# Mutating an antibody Fv against a DUF1905 domain-containing protein

The target was a DUF1905 domain-containing protein from Actinomycetes: MPFHATLVRRPGPGGWVFAPVPGSHAPEVAGPFGRVPVTATVDGHTWATSVWRDREAGWLLPVPARVRRGKDDGDTVIAEVAVDPGRL

The starting antibody, numbered sequentially along each chain, was: VH: QVQLVQSGAEVKKPGASVKVSCKASGYTSDEDDINWMRQAPGQGLEWMGWIDVEFGMPKYADKFQGRVTFTLDTSISTAYMELSRLRSDDTAVYYCARVNFLSLKENYWGQGTLVTVSS VL: DVVMTQSPLSLPVTLGQPASISCRSSQSLVARPYLNLLHWYLQKPGQSPQLLIYKFSKRASGVPDRFSGSGSGTDFTLKISRVEAEDVGVYYCMQPLFESLTFGQGTKLEIK

Predicted starting complex, target first:
């Protein structure tokens, strides 16, 4: 259930860093606006967030700076996502 | 108690741009999205798109793609909608709403901003 | 694109009588993990829209129990058991699923 992801910084406002989520570890159905609420764990840090479906890049997990603790574009993390039924 | 206060009414000429602000006061959640709707006189509600508050990631309805931009200034709890290349059929009341469409226990709408586009 | 179709579009009602508004979606609003993401809004004269019913049947905070919602899949109904003067306005169904948020055309409820 955990997976390795190489962080990618995407251009645009804010310059957010994402962990690509493999299809086998992603939600089966996109939610409203291509977003599904999840409980995410990255490198042992667990928090509530969402995964986002992008037309070109597939599923993306935004990883805030407080979670990535200095990791950035090109760094590898160990991630896990689980759909959060309490936020559906 | 959350209140959303929008900027005042505007009169614009065709071809101009308008920027409507939407300021939140009171406690808000970073799970709340900012949605933008409009309502032409005597017509129903039309969704223009939304922006995620936590990440500032906008999505636009197809009809407005390329003409509308949503932005946030989280330091002053304010969202903005800018619509460019205005035409007369853009005359409407524009609403912001702070809402998470999955939880829906909290649903806050601004008072509306009338934008009139006339030659 | 999901089309939301309301019926009737105009609904004159005598005070104290029941009212019923139908909403049909062009696609099922059941998509796992989401079930029946259909919401109802009321826009009273001169006001912003306010949430009335969410997730097809749940009343928003402060909404009287004379309002109820039901339905599944593509067919949804809002009922008012006993119409009061404060219920005047335009009722919209809305779905937030499928990359586009769409409203019904609106049903204008008026007192005869």

All structures came from computer modelling, and every effect on binding was predicted from them rather than measured.

Step 1. Heavy-chain M57L + light-chain E99Y changed a methionine that lay against target Trp52 and a glutamate that formed a salt bridge with target Arg53. The pair ranked worse than the starting design, which remained the incumbent. The variant could not be placed reliably on the target. Losing the charge pair was a plausible cause, although the two mutations were not separated.

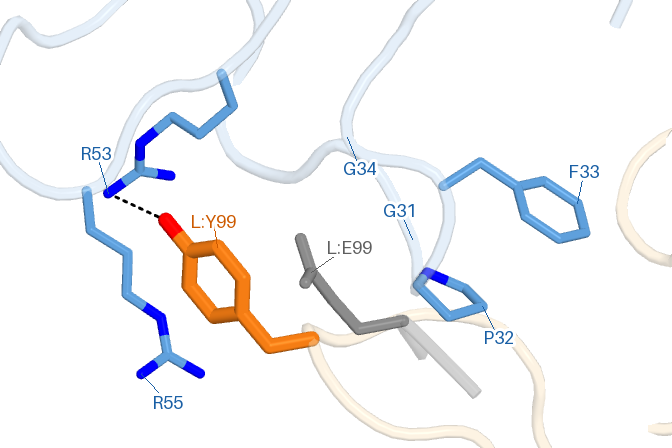
Light-chain E99Y is shown near target Phe33, Arg53 and Arg55, with the old side chain gray, the new one orange and target residues blue. Each close-up shows one of several predicted models, with close polar atoms joined by dashes; the discussion ignores those that don't recur across predictions.

Step 2. Heavy-chain M57L + light-chain L37F combined the same change beside target Trp52 with the replacement of a CDR-L1 leucine that touched target Pro32. The result was a predicted loss. No dependable binding geometry emerged, so contacts could not explain why these two hydrophobic substitutions fared poorly together.

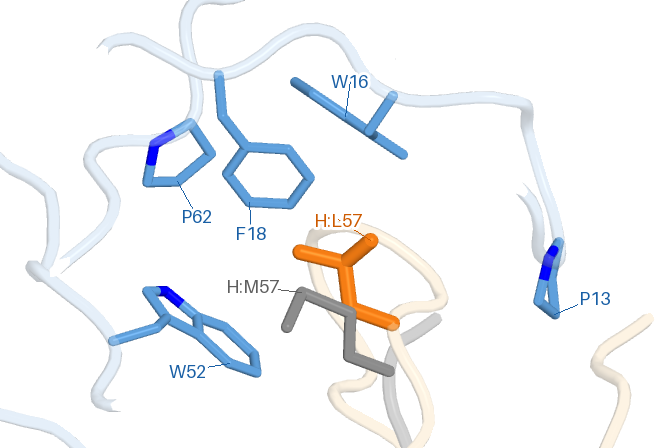
Heavy-chain M57L is shown with target Trp16, Phe18, Trp52 and Pro62.

Step 3. Light-chain E99A cut the CDR-L3 glutamate paired with target Arg53 back to a methyl group. This was expected to hurt binding, and the antibody's position became uncertain. Since both alanine and tyrosine had now accompanied a loss here, the likeliest reading was that the arginine favored a negatively charged partner.

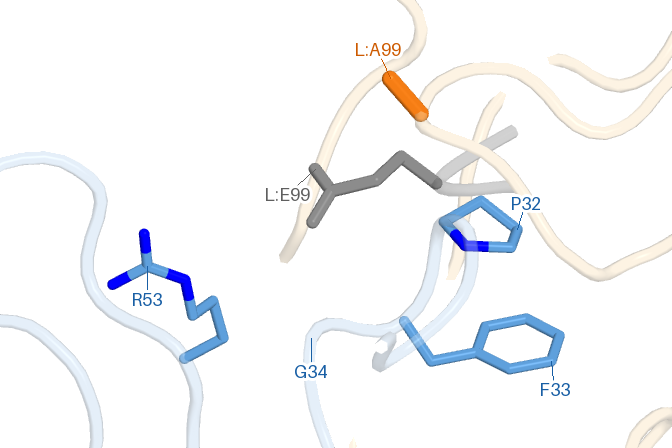
Light-chain E99A is shown with target Pro32, Phe33, Gly34 and Arg53.

Step 4. Heavy-chain F101Y + light-chain L37F altered the residues resting on two target neighbors, Phe33 and Pro32 respectively. The combination was predicted to improve binding and became the incumbent. Heavy-chain Tyr101 kept target Phe33 and also reached target Arg35, while light-chain Phe37 stayed on the proline. Elsewhere, heavy-chain Lys59 came near the similarly charged target Arg55. Tyrosine may have suited a site that was partly aromatic and partly charged, and aromatic rings often stack well on proline. Neither mutation was tested alone, however, and light-chain L37F had also been part of the loss in step 2.

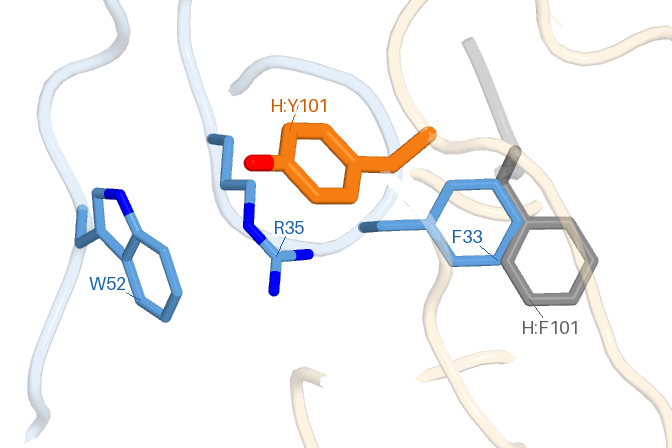
Heavy-chain F101Y is shown in superposed designs with target Phe33, Arg35 and Trp52.

Step 5. Heavy-chain Y101S + light-chain R32M + light-chain F37V replaced the tyrosine against target Phe33 and Arg35, an arginine hydrogen-bonded to the backbone of target Pro85, and the ring on target Pro32. The variant ranked worse than the incumbent and had no trustworthy docked arrangement. Removing two rings probably reduced packing, though each mutation's share was unknown.

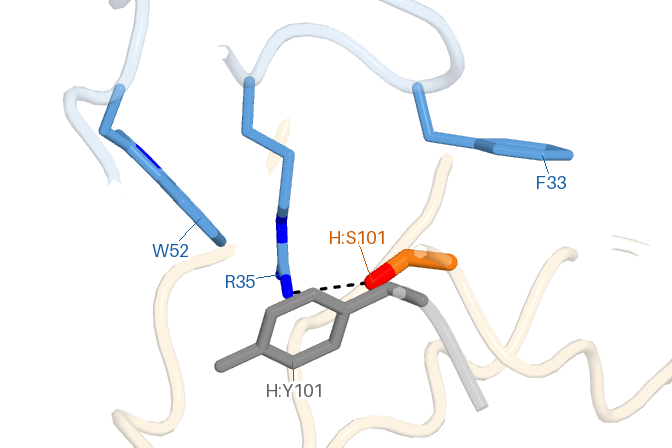
Heavy-chain Y101S is shown with target Phe33, Arg35 and Trp52.

Step 6. Heavy-chain Y101Q changed only the CDR-H3 tyrosine that touched target Phe33 and Arg35. A large predicted loss followed, and the modelled complex was unreliable. Glutamine can form hydrogen bonds but has no broad, flat ring, which suggested that aromatic surface was what this site needed.

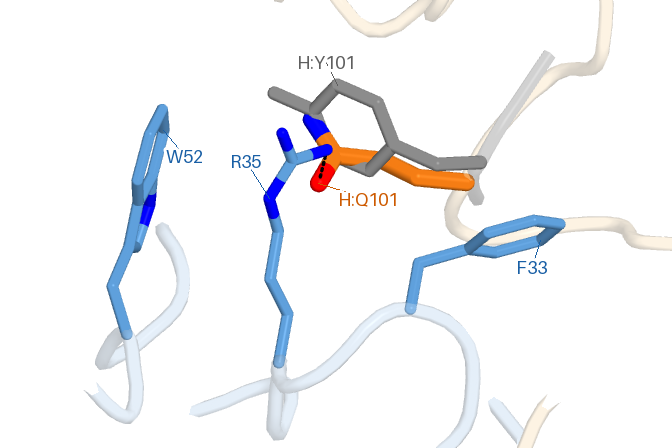
Heavy-chain Y101Q is shown with target Phe33, Arg35 and Trp52.

Step 7. Light-chain K55M + L101F replaced a lysine that grazed target Leu88 and a leucine seated against target Phe33. Together they were predicted to impair binding severely. With no clear placement, the cause stayed open. The larger ring may have crowded target Phe33, or the lysine's polar tip may have mattered near the end of the target chain.

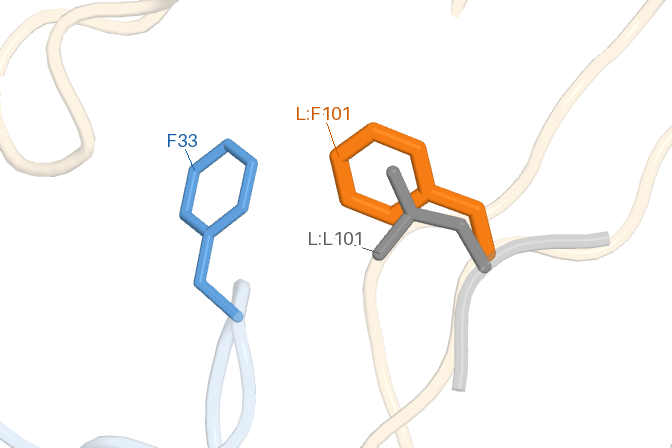
Light-chain L101F is shown with target Phe33.

Step 8. Heavy-chain D33R reversed the charge of a CDR-H1 aspartate that formed a salt bridge with target Arg35. It ranked far worse, and no convincing complex was obtained. A long, positive side chain facing another arginine would probably have brought both repulsion and crowding.

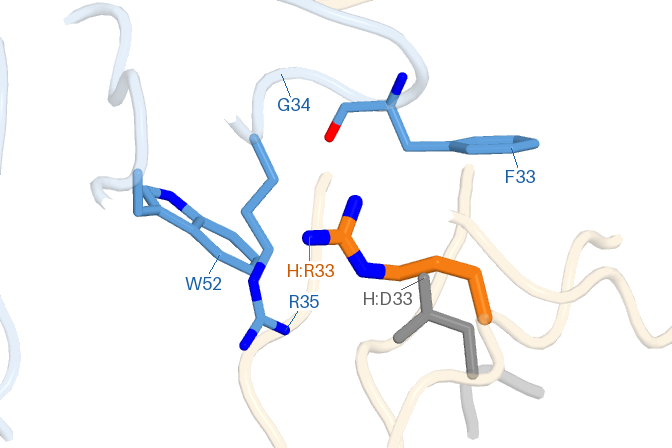
Heavy-chain D33R is shown with target Phe33, Gly34, Arg35 and Trp52.

Step 9. Heavy-chain M57L + L102Q changed the methionine, which by now lay against target Trp16, Phe18 and Trp52, and a leucine in marginal contact with target Ser50 and Arg87. The predicted loss was large, and the new contacts could not be established. A polar glutamine may have unsettled CDR-H3, but its effect could not be separated from that of heavy-chain M57L.

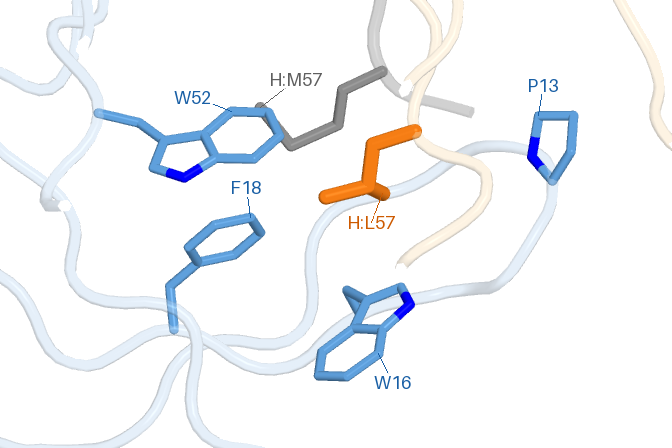
Heavy-chain M57L is shown with target Pro13, Trp16, Phe18 and Trp52.

Step 10. Heavy-chain V99M lengthened a CDR-H3 side chain that touched target Phe33. Predicted binding was essentially unchanged, so the incumbent kept its valine. Methionine met the same ring, and light-chain Glu99 picked up a contact with target Arg55. The position apparently accepted a longer hydrophobic side chain without benefiting from it.

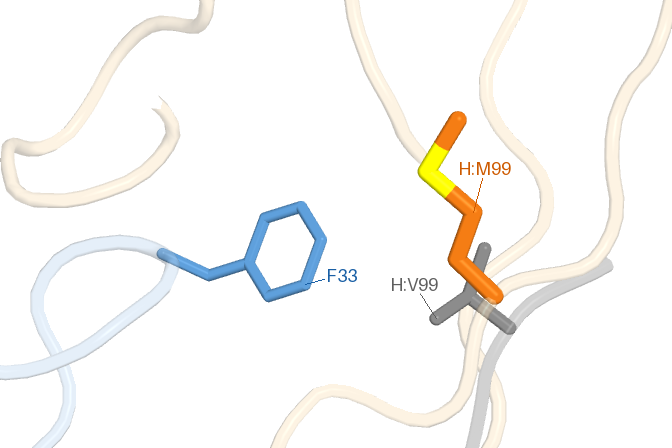
Heavy-chain V99M is shown with target Phe33.

Step 11. Heavy-chain L102F put a ring in place of the leucine that skimmed target Ser50 and Arg87. The mutation was expected to hurt. The phenylalanine did settle against target Pro37 and Arg87, so the contacts did not explain the loss. A rigid ring may simply have been harder for the loop to accommodate.

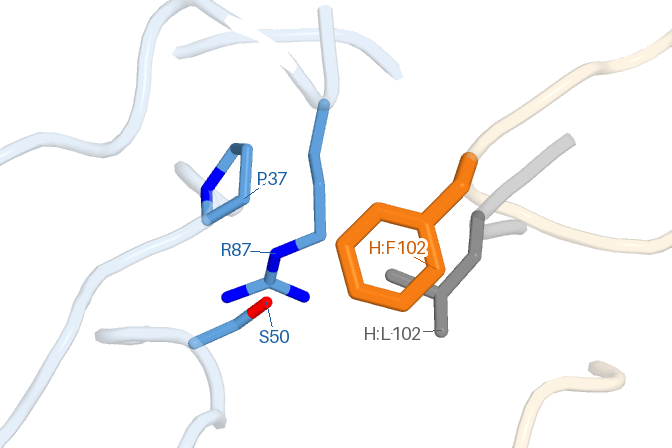
Heavy-chain L102F is shown with target Pro37, Ser50 and Arg87.

Step 12. Heavy-chain F55D replaced a CDR-H2 phenylalanine that nestled among target Trp16, Trp52 and Pro62 and made a backbone hydrogen bond to that Trp16. The variant ranked far below the incumbent and lacked a well-defined binding mode. Aspartate probably left this hydrophobic patch unfilled while bringing a charge that was costly to bury.

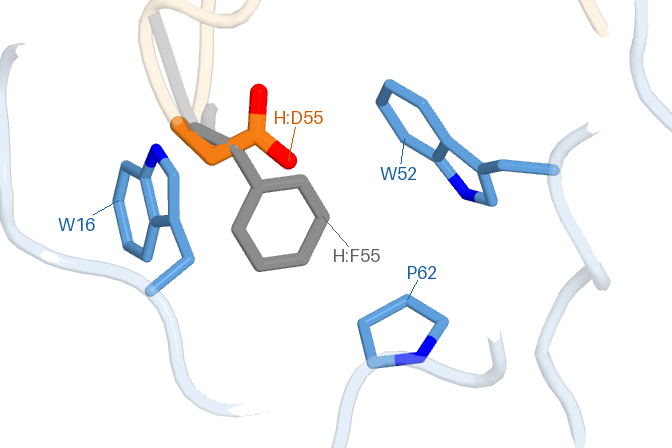
Heavy-chain F55D is shown in superposed designs with target Trp16, Trp52 and Pro62.

Step 13. Heavy-chain D33A removed the carboxylate paired with target Arg35. It ranked about level with the incumbent and was not kept. Alanine touched target Phe33, and heavy-chain Lys59 no longer sat close to target Arg55. The salt bridge thus seemed dispensable, or was offset by these changes. The loss in step 8 probably owed more to the incoming arginine than to the missing aspartate.

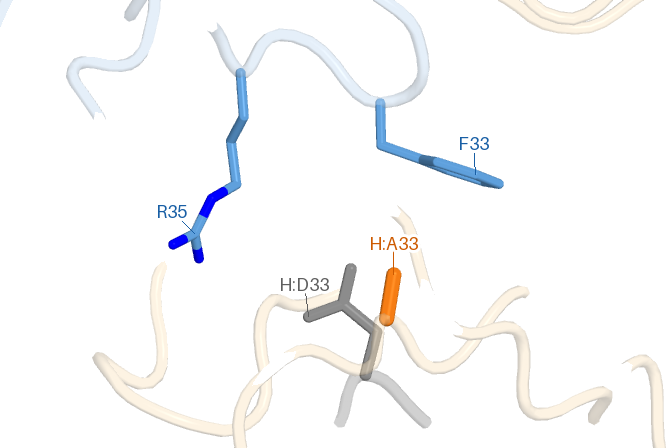
Heavy-chain D33A is shown with target Phe33 and Arg35.

Step 14. Light-chain A31L + Y34R changed two CDR-L1 residues that had no persistent target contact in the incumbent. The pair gave a predicted gain and was carried forward. Light-chain Leu31 reached target Val29 and Leu88, whereas light-chain Arg34 found no lasting partner. Heavy-chain Asp33 also came against target Phe33. The leucine's added hydrophobic reach was the most visible explanation, though an indirect effect of the arginine remained possible.

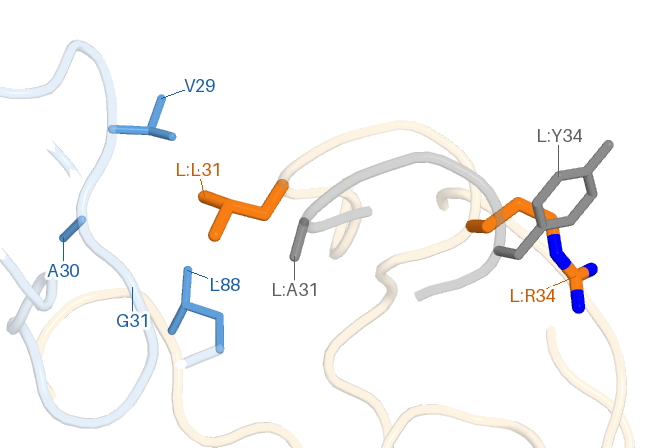
Light-chain A31L + Y34R is shown with target Val29, Ala30, Gly31 and Leu88.

Step 15. Light-chain R32Y replaced the arginine that leaned on target Pro85 and hydrogen-bonded to its backbone. This mutation was expected to help, and it joined the incumbent. Tyrosine gave up the hydrogen bond but lay across both target Pro85 and Leu88. Heavy-chain Glu54 gained contact with target Trp16, while heavy-chain Asp33 left target Phe33 and heavy-chain Tyr101 lost a hydrogen bond to target Ser50. A ring probably matched the nonpolar proline and leucine better than a charged side chain had.

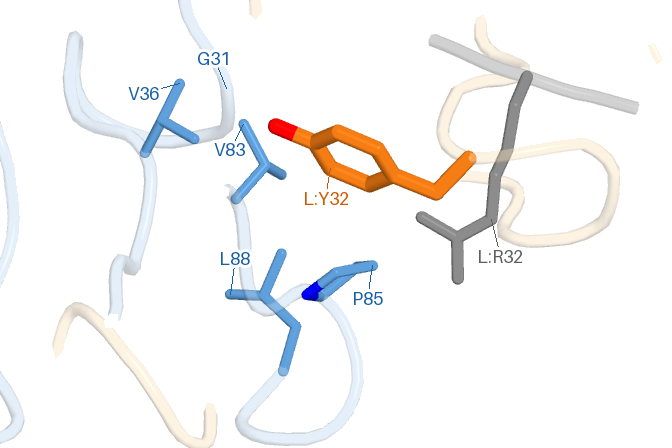
Light-chain R32Y is shown with target Val83, Pro85 and Leu88.

Step 16. Heavy-chain D52A + heavy-chain Y101E + light-chain L31Q altered an aspartate against target Trp52, the tyrosine against target Phe33 and Arg35, and a leucine that now only brushed target Val29, Ala30 and Gly31. The set was predicted to impair binding greatly. Alanine still met target Trp52 and glutamine touched target Val29, while glutamate kept target Phe33 and formed a salt bridge with target Arg35. Heavy-chain Trp50 gained target Trp52, but heavy-chain Glu54 lost target Trp16, and heavy-chain Leu104 lost target Pro32 and Phe33. In line with step 6, a new charge pair seemed unable to replace the ring, although the other two mutations may have contributed.

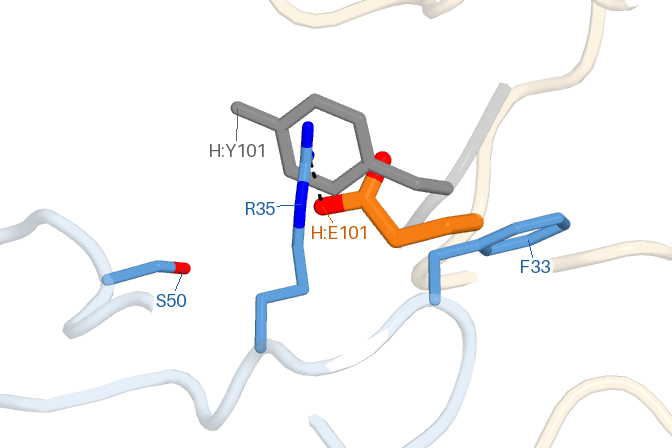
Heavy-chain Y101E is shown with target Phe33, Arg35 and Ser50.

Step 17. Heavy-chain E54K + F55Y + M57L changed three CDR-H2 residues. The glutamate had touched target Trp16 and made a backbone hydrogen bond to it, the phenylalanine had contacted target Trp16, Phe18, Trp52 and Pro62, and the methionine had rested on target Phe18 and Trp52. The trio ranked better and became the incumbent. Lysine stayed against target Trp16 without the hydrogen bond, tyrosine kept the same partners, and leucine added target Arg10 to the methionine's contacts. Preserving the aromatic packing while extending its edge may have helped, but no single mutation could be credited. Heavy-chain M57L had appeared in three losing combinations, a reminder that a group's outcome need not describe each member.

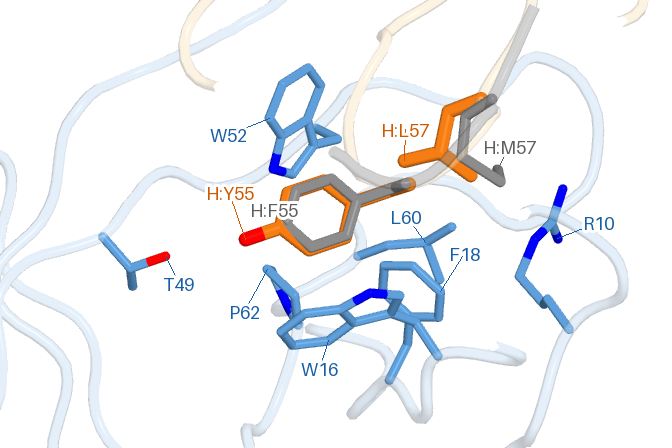
Heavy-chain F55Y + M57L is shown with target Arg10, Trp16, Phe18, Trp52 and Pro62.

Step 18. Heavy-chain V99T + light-chain L35V replaced the valine against target Phe33 and a leucine that lightly touched target Pro85 and Leu88. The outcome was a large predicted loss. Threonine still met target Phe33, but light-chain Val35 had no steady partner, and heavy-chain Leu57 lost target Arg10. A hydroxyl may have suited the ring less than nonpolar valine or methionine did, or the shorter light-chain residue may have supported its loop less well.

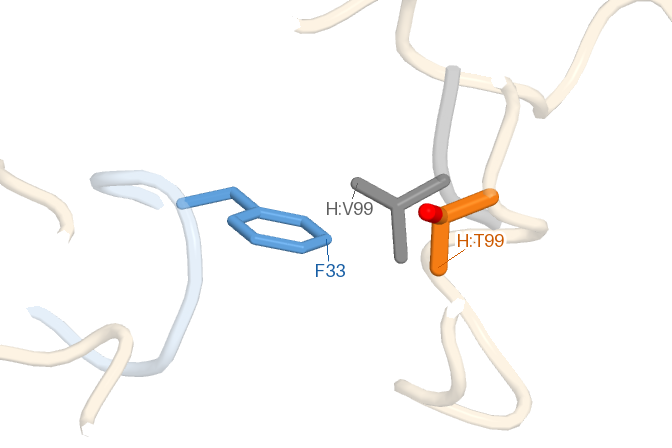
Heavy-chain V99T is shown with target Phe33.

The best design was the incumbent from step 17, which ranked far better than the start. It carried heavy-chain E54K + F55Y + M57L + F101Y and light-chain A31L + R32Y + Y34R + L37F.

Its sequence was: VH: QVQLVQSGAEVKKPGASVKVSCKASGYTSDEDDINWMRQAPGQGLEWMGWIDVKYGLPKYADKFQGRVTFTLDTSISTAYMELSRLRSDDTAVYYCARVNYLSLKENYWGQGTLVTVSS VL: DVVMTQSPLSLPVTLGQPASISCRSSQSLVLYPRLNFLHWYLQKPGQSPQLLIYKFSKRASGVPDRFSGSGSGTDFTLKISRVEAEDVGVYYCMQPLFESLTFGQGTKLEIK

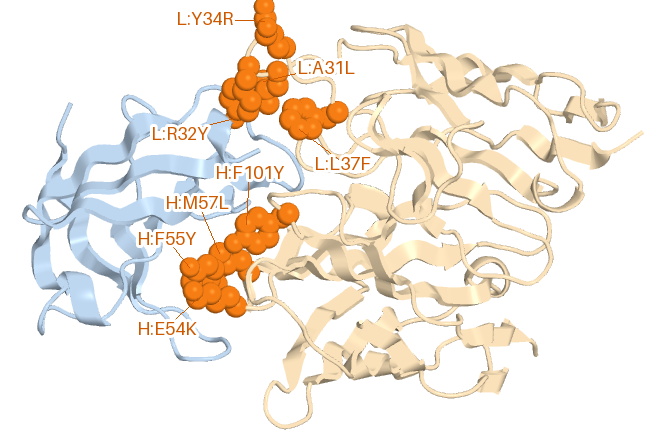
The final complex is shown with the target pale blue, the antibody pale orange and the side chains that differ from the start as orange spheres.

Overall, the predictions favored a binder that enclosed target Pro32 and Phe33 in aromatic and nonpolar side chains. Heavy-chain Tyr101 was central, spanning target Phe33, Arg35 and Trp52, with heavy-chain Trp50, Val99 and Leu104 and light-chain Phe37, Pro96 and Leu101 completing the enclosure. The target patch of Trp16, Phe18, Trp52 and Pro62 favored a ring at heavy-chain position 55, accompanied by a hydrophobic residue at 57. In CDR-L1, the preferred design placed light-chain Tyr32 against target Val83, Pro85 and Leu88, and light-chain Leu31 against target Val29.

Among the charged contacts, the predictions supported keeping light-chain Glu99 opposite target Arg53. Heavy-chain Asp33 and Asp52 both paired with target Arg35, although alanine was tolerated in place of the former. The clearest things to avoid were arginine at heavy-chain position 33, polar or charged residues without a ring at heavy-chain positions 55 and 101, and phenylalanine in place of heavy-chain Leu102. Threonine at heavy-chain position 99 and extra bulk at light-chain position 101 were also suspect, but each was tested only alongside another mutation.